# Reading a minibinder interface on ribosomal protein uL1, mutation by mutation

The difficulty with this site is that it asks for several kinds of chemistry at once. Exposed strands carry acidic side chains, lysines sit close by, and tyrosine and isoleucine offer greasy patches between them. A binder surface that is all charge wastes the greasy patches, and one that is all grease leaves the charges unanswered.

The target is the large ribosomal subunit protein uL1 from *Candidatus* Karelsulcia muelleri, possibly one domain of it. The binder is a 94-residue minibinder that lays strands and loops against the site.

Target sequence: MKNKLYSIQEALVHMKKENKNKNYASIDIDLVLNIEYKTNNIPIRIQVNLPYGNGKKYKILSMVEKEKRNEIKKNNNIKIGFKKYIEKIQKGCTKFDILIATPKTMQSIVKLVKILGPKGLMPNTMLGTVNNNPQKIINEINRGKIFLKSDRYGIMHTSIGRINFTNTQILENLKSLLYILNMTKTQHLKGNLIKKIYISSTMGLSYRIKP

Starting binder sequence: LDLDRMFRVVVGKEEFRALIIEDDDRILIRPRRDRRDEFLRHLARLAGDPERAEDPVAEIVRREGDRVILRIRLEVGDRVYELEGTVRDDVLRI

The predicted pose of the binder on its target:
């Protein structure tokens, strides 16, 4: 393995060759952000609209009051409920990717923070997952909206597509992510926010690309 | 021997794959997401702790041409442990 700085095009050629028979393998991004770990009390949280989505079908749990249940279109990836899911979550069952709440149900969901918080599943008004219009957020997720948070050392990880996406689709998704990150400023930032970018397939090698 | 790439990471009897990142003076070890919890538990067990660790941070103790020696700091709750790792070729052994 060489410690080489790749163009995005070179990296994509390699990744697609590595996954010739695995068209649905995820293309992932790891970002090293320029954040002081001694002052990392406040992680960076962003929302990004990927123009082409990332190909993942998210399992969504909508914990809404009874009156709002008919406002949500049901499908195989969307679960709707409240009290029964409180009990399931208390027992440790968290078989969902995204939890959507309303301000009313959030009062009870706050009590689950010890289980949901470490798993990154707590609804948040800043991210829009606490909302009086759950169907609106579901529609945004289906259209490619993703939520990202840095860890305390400044590392972000996300998927920006699949192997069967065109190179242009991957590039446009990446550009959207980098644009939002570059517009995100912290008070203590010295220099550029993004230090390093790694792109990889789920089972493949990691390629460092120019920010 | 260069870092900033994917390595095979051996923790006891288990093998993982992880991105090893050199960021200024610190070394960050980020396993594949699907086995991250397993990786962190194995690290903690190697240090003698039954609970899951936080993501580790390391520093280079010595570069010896074909090897890099790491001091790996591991936090498990309020407890702090140090582990030694040796990087050679594409393998980190802890």
């Amino acid at each position: 393995m060489k410690n080489k700085l790749y163009s995005i095009q070179e990296a994509l050629v390699h990744m697609k060759k590595e996954n010739k028979n695995k068209n649905y393998a995820s293309i992932d991004i790891d970002l090293v952000l320029n954040i002081e770990y001694k002052t990392n009390n406040i992680p960076i949280r962003i929302q990004v609209n990927l123009p082409y989505g990332n190909g993942k079908k998210y399992k969504i749990l909508s914990m809404v009051e009874k009156e709002k249940r008919n406002e949500i279109k049901k499908n195989n990836n969307i679960k709707i409920g409240f009290k029964k899911y409180i009990e399931k979550i208390q027992k440790g069952c968290t078989k969902f990717d995204i939890l959507i709440a309303t301000p009313k149900t959030m009062q009870s969901i706050v009590k689950l923070v010890k289980i949901l918080g470490p798993k990154g599943l707590m609804p948040n008004t800043m991210l829009g997952t606490v909302n009086n219009n759950p169907q609106k957020i579901i529609n945004e997720i289906n259209r490619g909206k993703i939520f990202l948070k840095s860890d305390r050392y400044g590392i972000m990880h996300t998927s920006i597509g699949r192997i069967n996406f065109t190179n242009t689709q991957i590039l446009e998704n990446l550009k959207s992510l980098l644009y939002i990150l570059n517009m995100t400023k912290t008070q203590h930032l010295k220099g550029n926010l993004i230090k390093k970018i790694y792109i990889s397939s789920t089972m493949g090698l990691s390629y460092r690309i120019k920010p | 021997l260069d870092l900033d790439r994917m390595f095979r990471v051996v923790v006891g009897k288990e093998e993982f794959r992880a991105l090893i990142i050199e960021d200024d003076d610190r070394i960050l070890i980020r396993p594949r997401r699907d086995r991250r919890d397993e990786f962190l538990r194995h690290l903690a067990r190697l240090a003698g702790d039954p609970e899951r660790a936080e993501d580790p941070v390391a520093e280079i103790v010595r570069r010896e041409g074909d090897r890099v020696i790491l001091r790996i700091r591991l936090e498990v709750g309020d407890r702090v442990y140090e582990l030694e790792g040796t990087v050679r070729d594409d393998v980190l052994r802890i």

No experiment stands behind any of this: the structures and the binding outcomes are both computed predictions. Each mutant below is compared with the parent, meaning the best design so far, and its mutations are kept only if it becomes the new parent.

## The lysine-facing end of strand 2

Take Asp23Asn + Arg30Asn first. The predicted interface is likely worse than the parent's, so the parent stays. In the parent, binder Asp23 on strand 2 forms a salt bridge with target Lys195, and binder Arg30 on strand 3 forms one with target Asp151. Asn23 keeps only a hydrogen bond to Lys195, while Asn30 rests against target His157. A plausible reason is that two charge pairs are given up for weaker contacts, though the pair of mutations can't be separated.

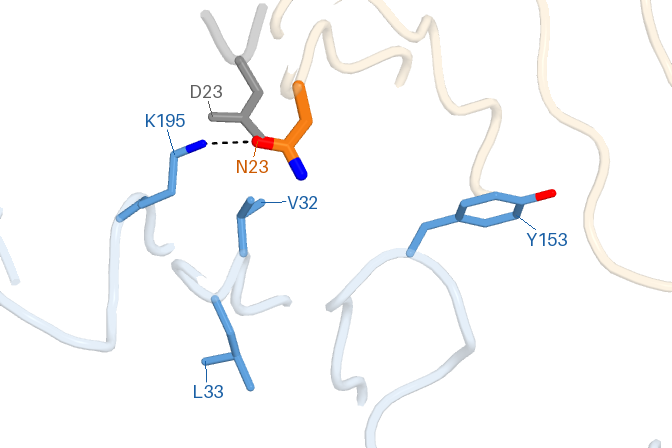
Binder Asp23Asn beside target Val32, Leu33, Tyr153 and Lys195, with the old side chain in gray, the new one in orange and the target's residues in blue. Here and below, any dashes link polar atoms that lie close in one sampled model; the description keeps to bonds found in a majority of the models.

Now Asp23His alone. For the binder in complex with the target, this is predicted to be a strongly affinity-reducing change, and it is dropped. The parent's Asp23 pairs with target Lys195. The model doesn't settle on a reliable placement for the mutant, so there are no new contacts to read. Losing the negative charge opposite a lysine is the likely problem, since histidine can't replace it.

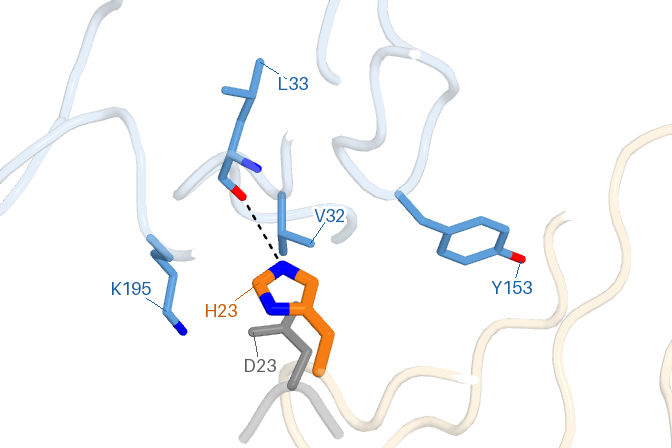
Binder Asp23His with target Val32, Leu33, Tyr153 and Lys195.

## The strand face and its arginines

With Leu28Ile + Arg32Ser, predicted binding roughly stays put, and the parent is unchanged. Leu28, on strand 3, lies against target Tyr153 and Ile155, and Ile28 does the same. Arg32, in the loop after that strand, hydrogen-bonds through its side chain to the backbone of target Ser201 and Thr202; Ser32 has no lasting contact. Leucine and isoleucine are similar in size and greasiness, which probably explains why the strand position tolerates the swap.

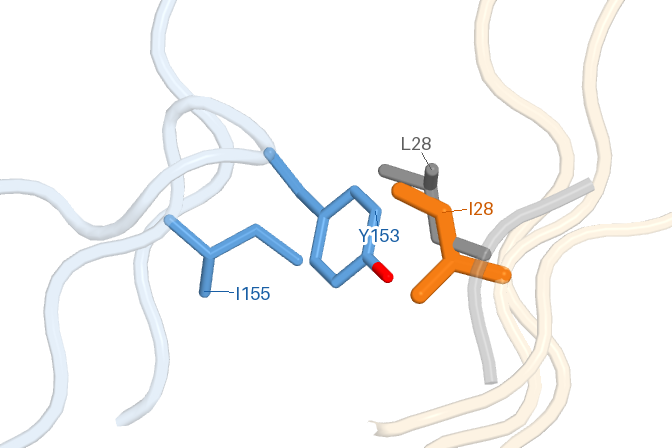
Binder Leu28Ile against target Tyr153 and Ile155.

Adding Leu19Lys + Glu22Asp to the binder should make binding much weaker, by prediction, so neither is kept. Leu19 on strand 2 packs against target Asp30 and Tyr198, while Glu22 uses its backbone to hydrogen-bond target Lys196. The mutant's docked position is too uncertain to compare contacts. Putting a charged lysine where a greasy side chain met Tyr198 may be costly, but Glu22Asp could share the blame.

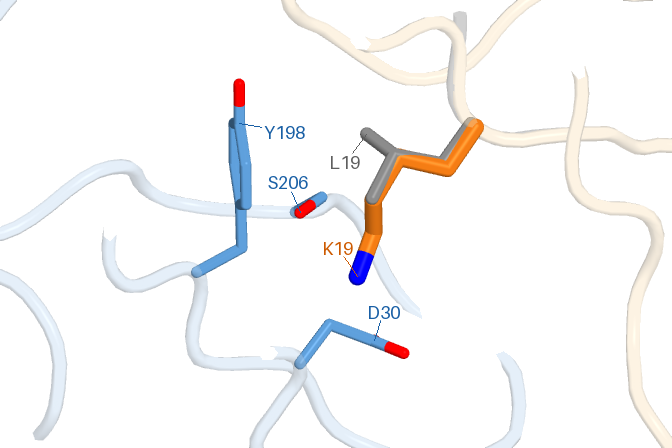
Binder Leu19Lys, laid onto the earlier design's pose, near target Asp30, Tyr198 and Ser206.

Asp4Tyr + Leu19Phe + Arg26Ile changes three contact positions together. Its predicted interface is likely far worse than the parent's, and the parent stands. Asp4, in the first loop, has a salt bridge with target Lys196 and a hydrogen bond to target Tyr198. Leu19 packs on Asp30 and Tyr198; Arg26, on strand 3, packs on target Tyr37 and hydrogen-bonds to the backbone of Tyr153. Again the model offers no dependable arrangement. Tyrosine and isoleucine both remove a charge, a reasonable suspect, but no single mutation can be singled out.

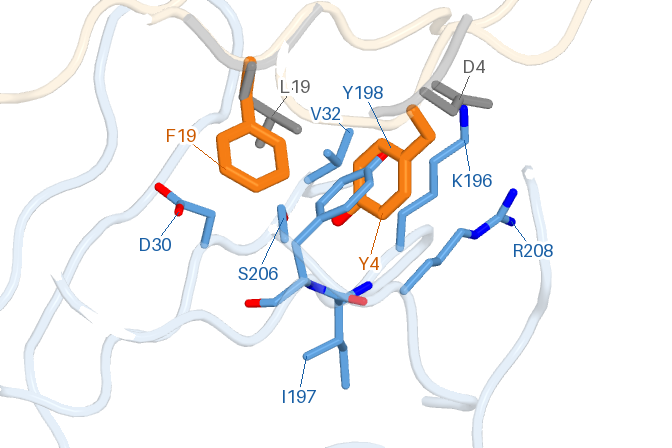
Binder Asp4Tyr and Leu19Phe, laid onto the earlier design's pose, near target Asp30, Val32, Lys196, Ile197, Tyr198, Ser206 and Arg208.

Next, Arg26Gln + Arg30Lys. In the modelled complex this is a strongly affinity-reducing change, and it is not carried forward. The parent's Arg26 covers target Tyr37 and reaches the backbone of Tyr153, while Arg30 pairs with target Asp151. How the mutant sits is unclear, so its contacts can't explain the drop. Lysine keeps the positive charge at position 30, so charge loss could apply only to Gln26.

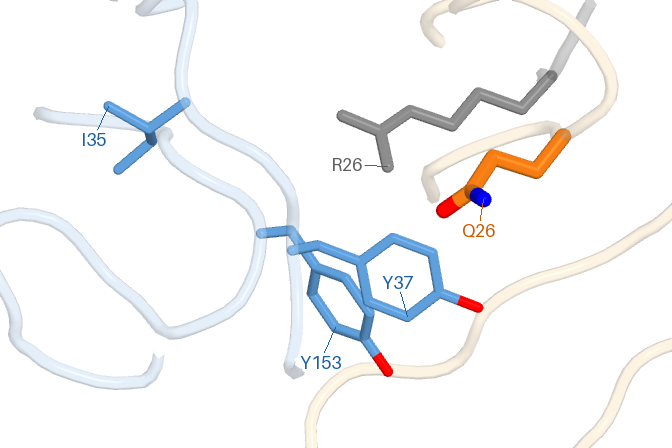
Binder Arg26Gln near target Ile35, Tyr37 and Tyr153.

## Around target Asp151 and His157

Arg30Ser stands alone. Predicted binding goes up, and this mutant becomes the new parent. The salt bridge between Arg30 and target Asp151 disappears, but Ser30 hydrogen-bonds to both Asp151 and His157 and packs against target Ile155. Nearby, binder Arg17 gains a hydrogen bond to the backbone of target Thr202, and Arg32 now packs on target Asp28. The likely advantage is that serine is small yet still polar, so it can serve this mixed patch without a long side chain.

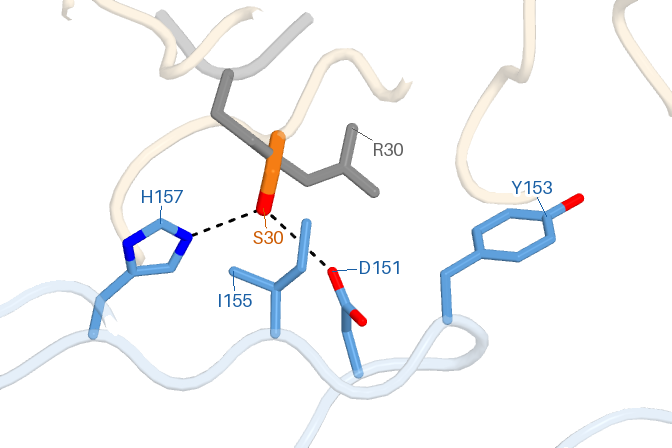
Binder Arg30Ser among target Asp151, Tyr153, Ile155 and His157.

On that Ser30 parent, adding Glu22Arg + Arg41Gln + Asp55Arg should make binding weaker, according to the prediction, so all three are left out. Asp55, a loop residue, sits uncomfortably near target Asp151, another acid. Arg55 turns that into a salt bridge and also packs on Tyr153 and Ile155. Arg22 keeps the backbone hydrogen bond to Lys196, and Gln41 loses a marginal touch on target Pro118. Ser30 does lose its hydrogen bond to Asp151, but these contacts don't clearly explain the result.

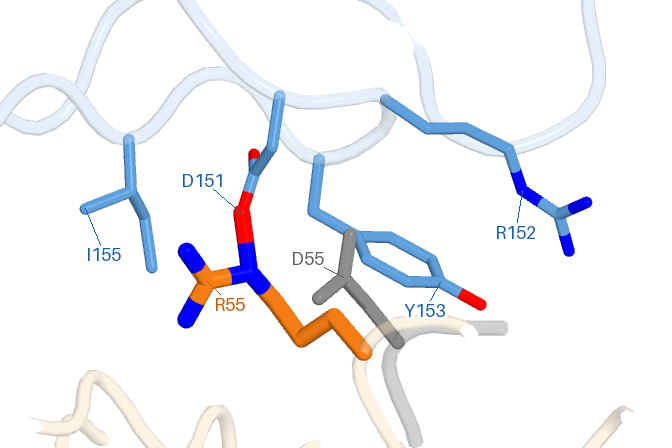
Binder Asp55Arg with target Asp151, Arg152, Tyr153 and Ile155.

For Arg17Glu + Ser30Asn + Arg41Gln, the predicted interface is likely far worse than the parent's, and the parent remains. Arg17, on strand 2, reaches the backbone of target Thr202 and Gly204 with its side chain; Glu17 holds nothing steadily. Asn30 only grazes target Asp30 and Ile155, where Ser30 had hydrogen bonds to Asp151 and His157. Asparagine's extra bulk may suit this spot less well than serine, but the three mutations arrive together.

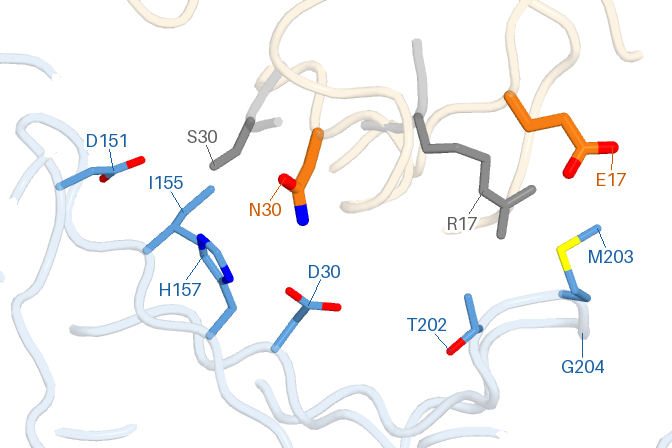
Binder Ser30Asn and Arg17Glu near target Asp30, Asp151, Ile155, His157, Thr202, Met203 and Gly204.

## Back across strands 2 and 3

Leu19Met + Arg26His is predicted to be an affinity-reducing change for the complex, and the parent is kept. Met19 actually touches more of the target than Leu19 did, adding Asp30, Ile155 and His157 to Tyr198. Arg26, which packs on Tyr153 in this parent, becomes a histidine that only brushes target Lys38. The shorter histidine losing its place on Tyr153 is one possible cause; binder Asp23 also loses its salt bridge with Lys195.

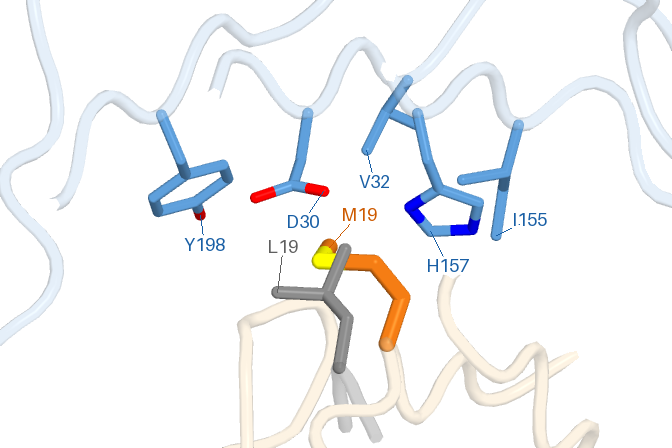
Binder Leu19Met near target Asp30, Val32, Ile155, His157 and Tyr198.

With Arg17Lys + Glu22Ala + Leu28Ala, predicted binding goes down sharply, and none of the three is adopted. Lys17 still hydrogen-bonds to the backbone of Gly204 and packs on target Met203, but loses Thr202. Ala22 no longer makes the backbone hydrogen bond to Lys196. Ala28 keeps Tyr153 and loses Ile155. Alanine's smaller greasy surface at position 28 probably contributes, in a share that can't be measured here.

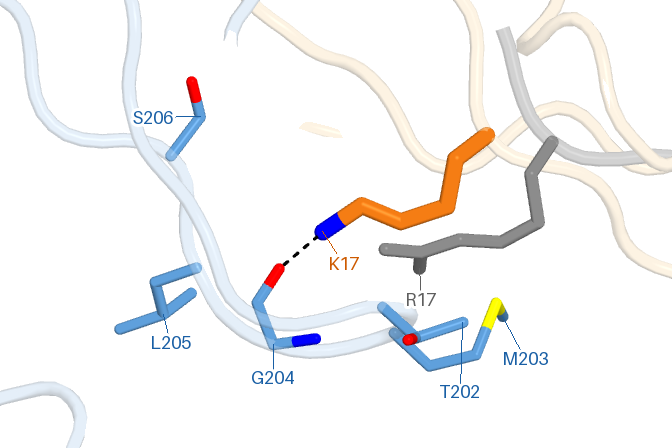
Binder Arg17Lys near target Thr202, Met203, Gly204, Leu205 and Ser206.

## The loops and the outer edge

Adding Asp2His + Arg32Trp should make binding no different, as far as the model can tell, and the parent stays. Asp2 packs on target Lys2; His2 makes only slight contact with Met1, Lys2 and Asn3. Arg32 has salt bridges with target Asp28 and Asp30 and a hydrogen bond to Ser200, while Trp32 packs on Asp28, His157 and Thr158. Perhaps the broad aromatic surface makes up for the lost charge pairs.

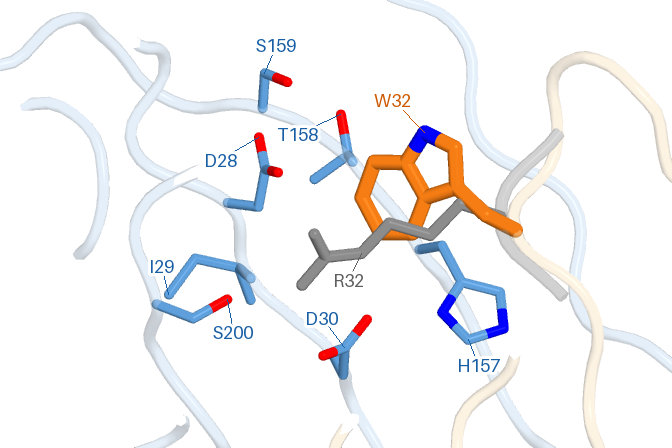
Binder Arg32Trp near target Asp28, Ile29, Asp30, His157, Thr158, Ser159 and Ser200.

Glu75Lys is a single change on strand 5. Its predicted interface is likely equal to the parent's, so the parent is unchanged. Glu75 pairs with target Arg152, and Lys75 has no lasting contact. Binder Val57 picks up packing on Tyr153. The inference is that this outlying salt bridge adds little to predicted binding.

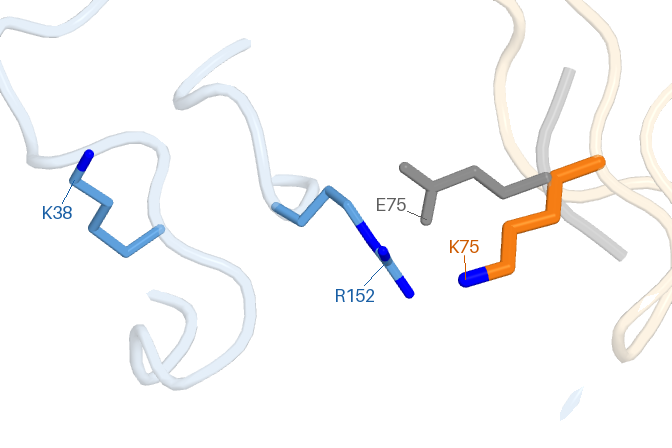
Binder Glu75Lys near target Lys38 and Arg152.

Arg33Pro + Asp55Leu alters two loops. In the modelled complex it is a strongly affinity-enhancing change, and both mutations enter the new parent. Arg33 barely meets target Phe147 and His157, whereas Pro33 packs on His157. Asp55 had its charge close to Asp151; Leu55 packs on Asp151, Arg152 and Tyr153. Swapping a repelled acid for a greasy side chain beside a tyrosine is a sensible explanation, though Pro33 may matter as much. The gain comes even though Asp23 loses its salt bridge with Lys195.

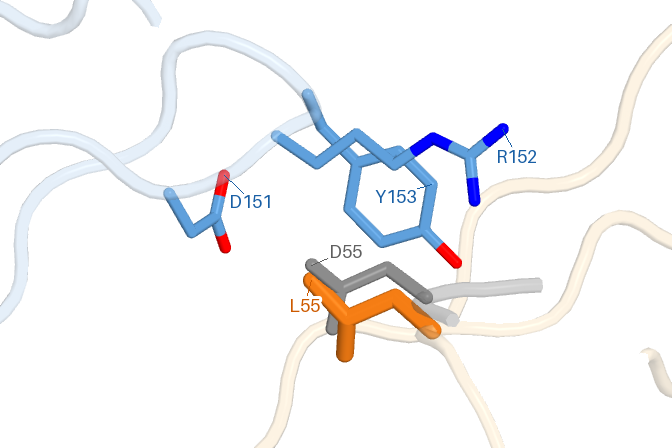
Binder Asp55Leu against target Asp151, Arg152 and Tyr153.

## The first strand and its lead-in

Last, Leu1Ser + Met6Ala + Val61Leu. Predicted binding goes up, and all three are kept. Ser1 just grazes target Asn3, and position 61 has no steady target contact before or after. Met6, on strand 1, packs on target Asp30 and Ser206; Ala6 instead hydrogen-bonds to Ser206 through its backbone. Neighboring Arg5 gains packing on Tyr198 and Ser206, and Arg17 a hydrogen bond to Ser200. The smaller alanine may give these neighbors room, but the gain belongs to the trio.

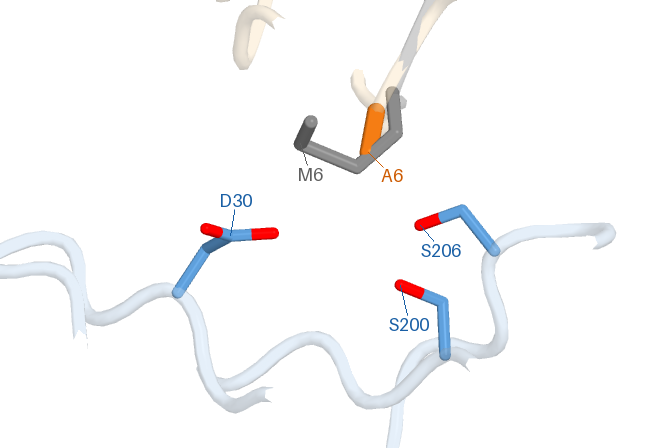
Binder Met6Ala near target Asp30, Ser200 and Ser206.

The best design overall is this last mutant, carrying Leu1Ser, Met6Ala, Arg30Ser, Arg33Pro, Asp55Leu and Val61Leu. It is predicted to be far better than the start.

Final binder sequence: SDLDRAFRVVVGKEEFRALIIEDDDRILISPRPDRRDEFLRHLARLAGDPERAELPVAEILRREGDRVILRIRLEVGDRVYELEGTVRDDVLRI

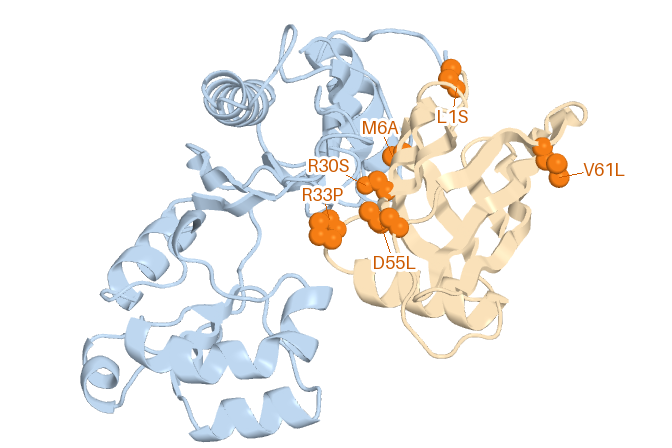
The whole final complex, target in pale blue and binder in pale orange, with the side chains that differ from the start as orange spheres.

## What this target wants from a binder

The predictions favor a greasy center with polar groups placed around it. Leu19 and Leu28 hold the middle, against target Tyr198, Ile155 and Tyr153. Lysine, phenylalanine and methionine at 19 all appear in weaker mutants, always with company. At 28, isoleucine passes, while alanine belongs to a much weaker trio.

Position 30 is the clearest lesson: small, polar serine beats arginine on its own, near target Asp151, Ile155 and His157. At 55, leucine suits the Tyr153 side better than an acid facing Asp151, with the caveat that it came with Pro33. Arginine there made a salt bridge, yet its mutant was still weaker.

Keep Arg17 for the backbone of Thr202 and Gly204, and Arg26 for Tyr37; every replacement tried sat in a weaker combination. Keep Asp4 opposite Lys196. An acid at 23 also looks safer than asparagine or histidine, although the final design no longer relies on its salt bridge. Positions 32 and 75 look more forgiving.

What to avoid, then, is placing acids near Asp151, charge in the greasy center, or bulk at position 30. Nor should a new salt bridge be taken as proof of gain. Whether any of these designs really binds remains unknown.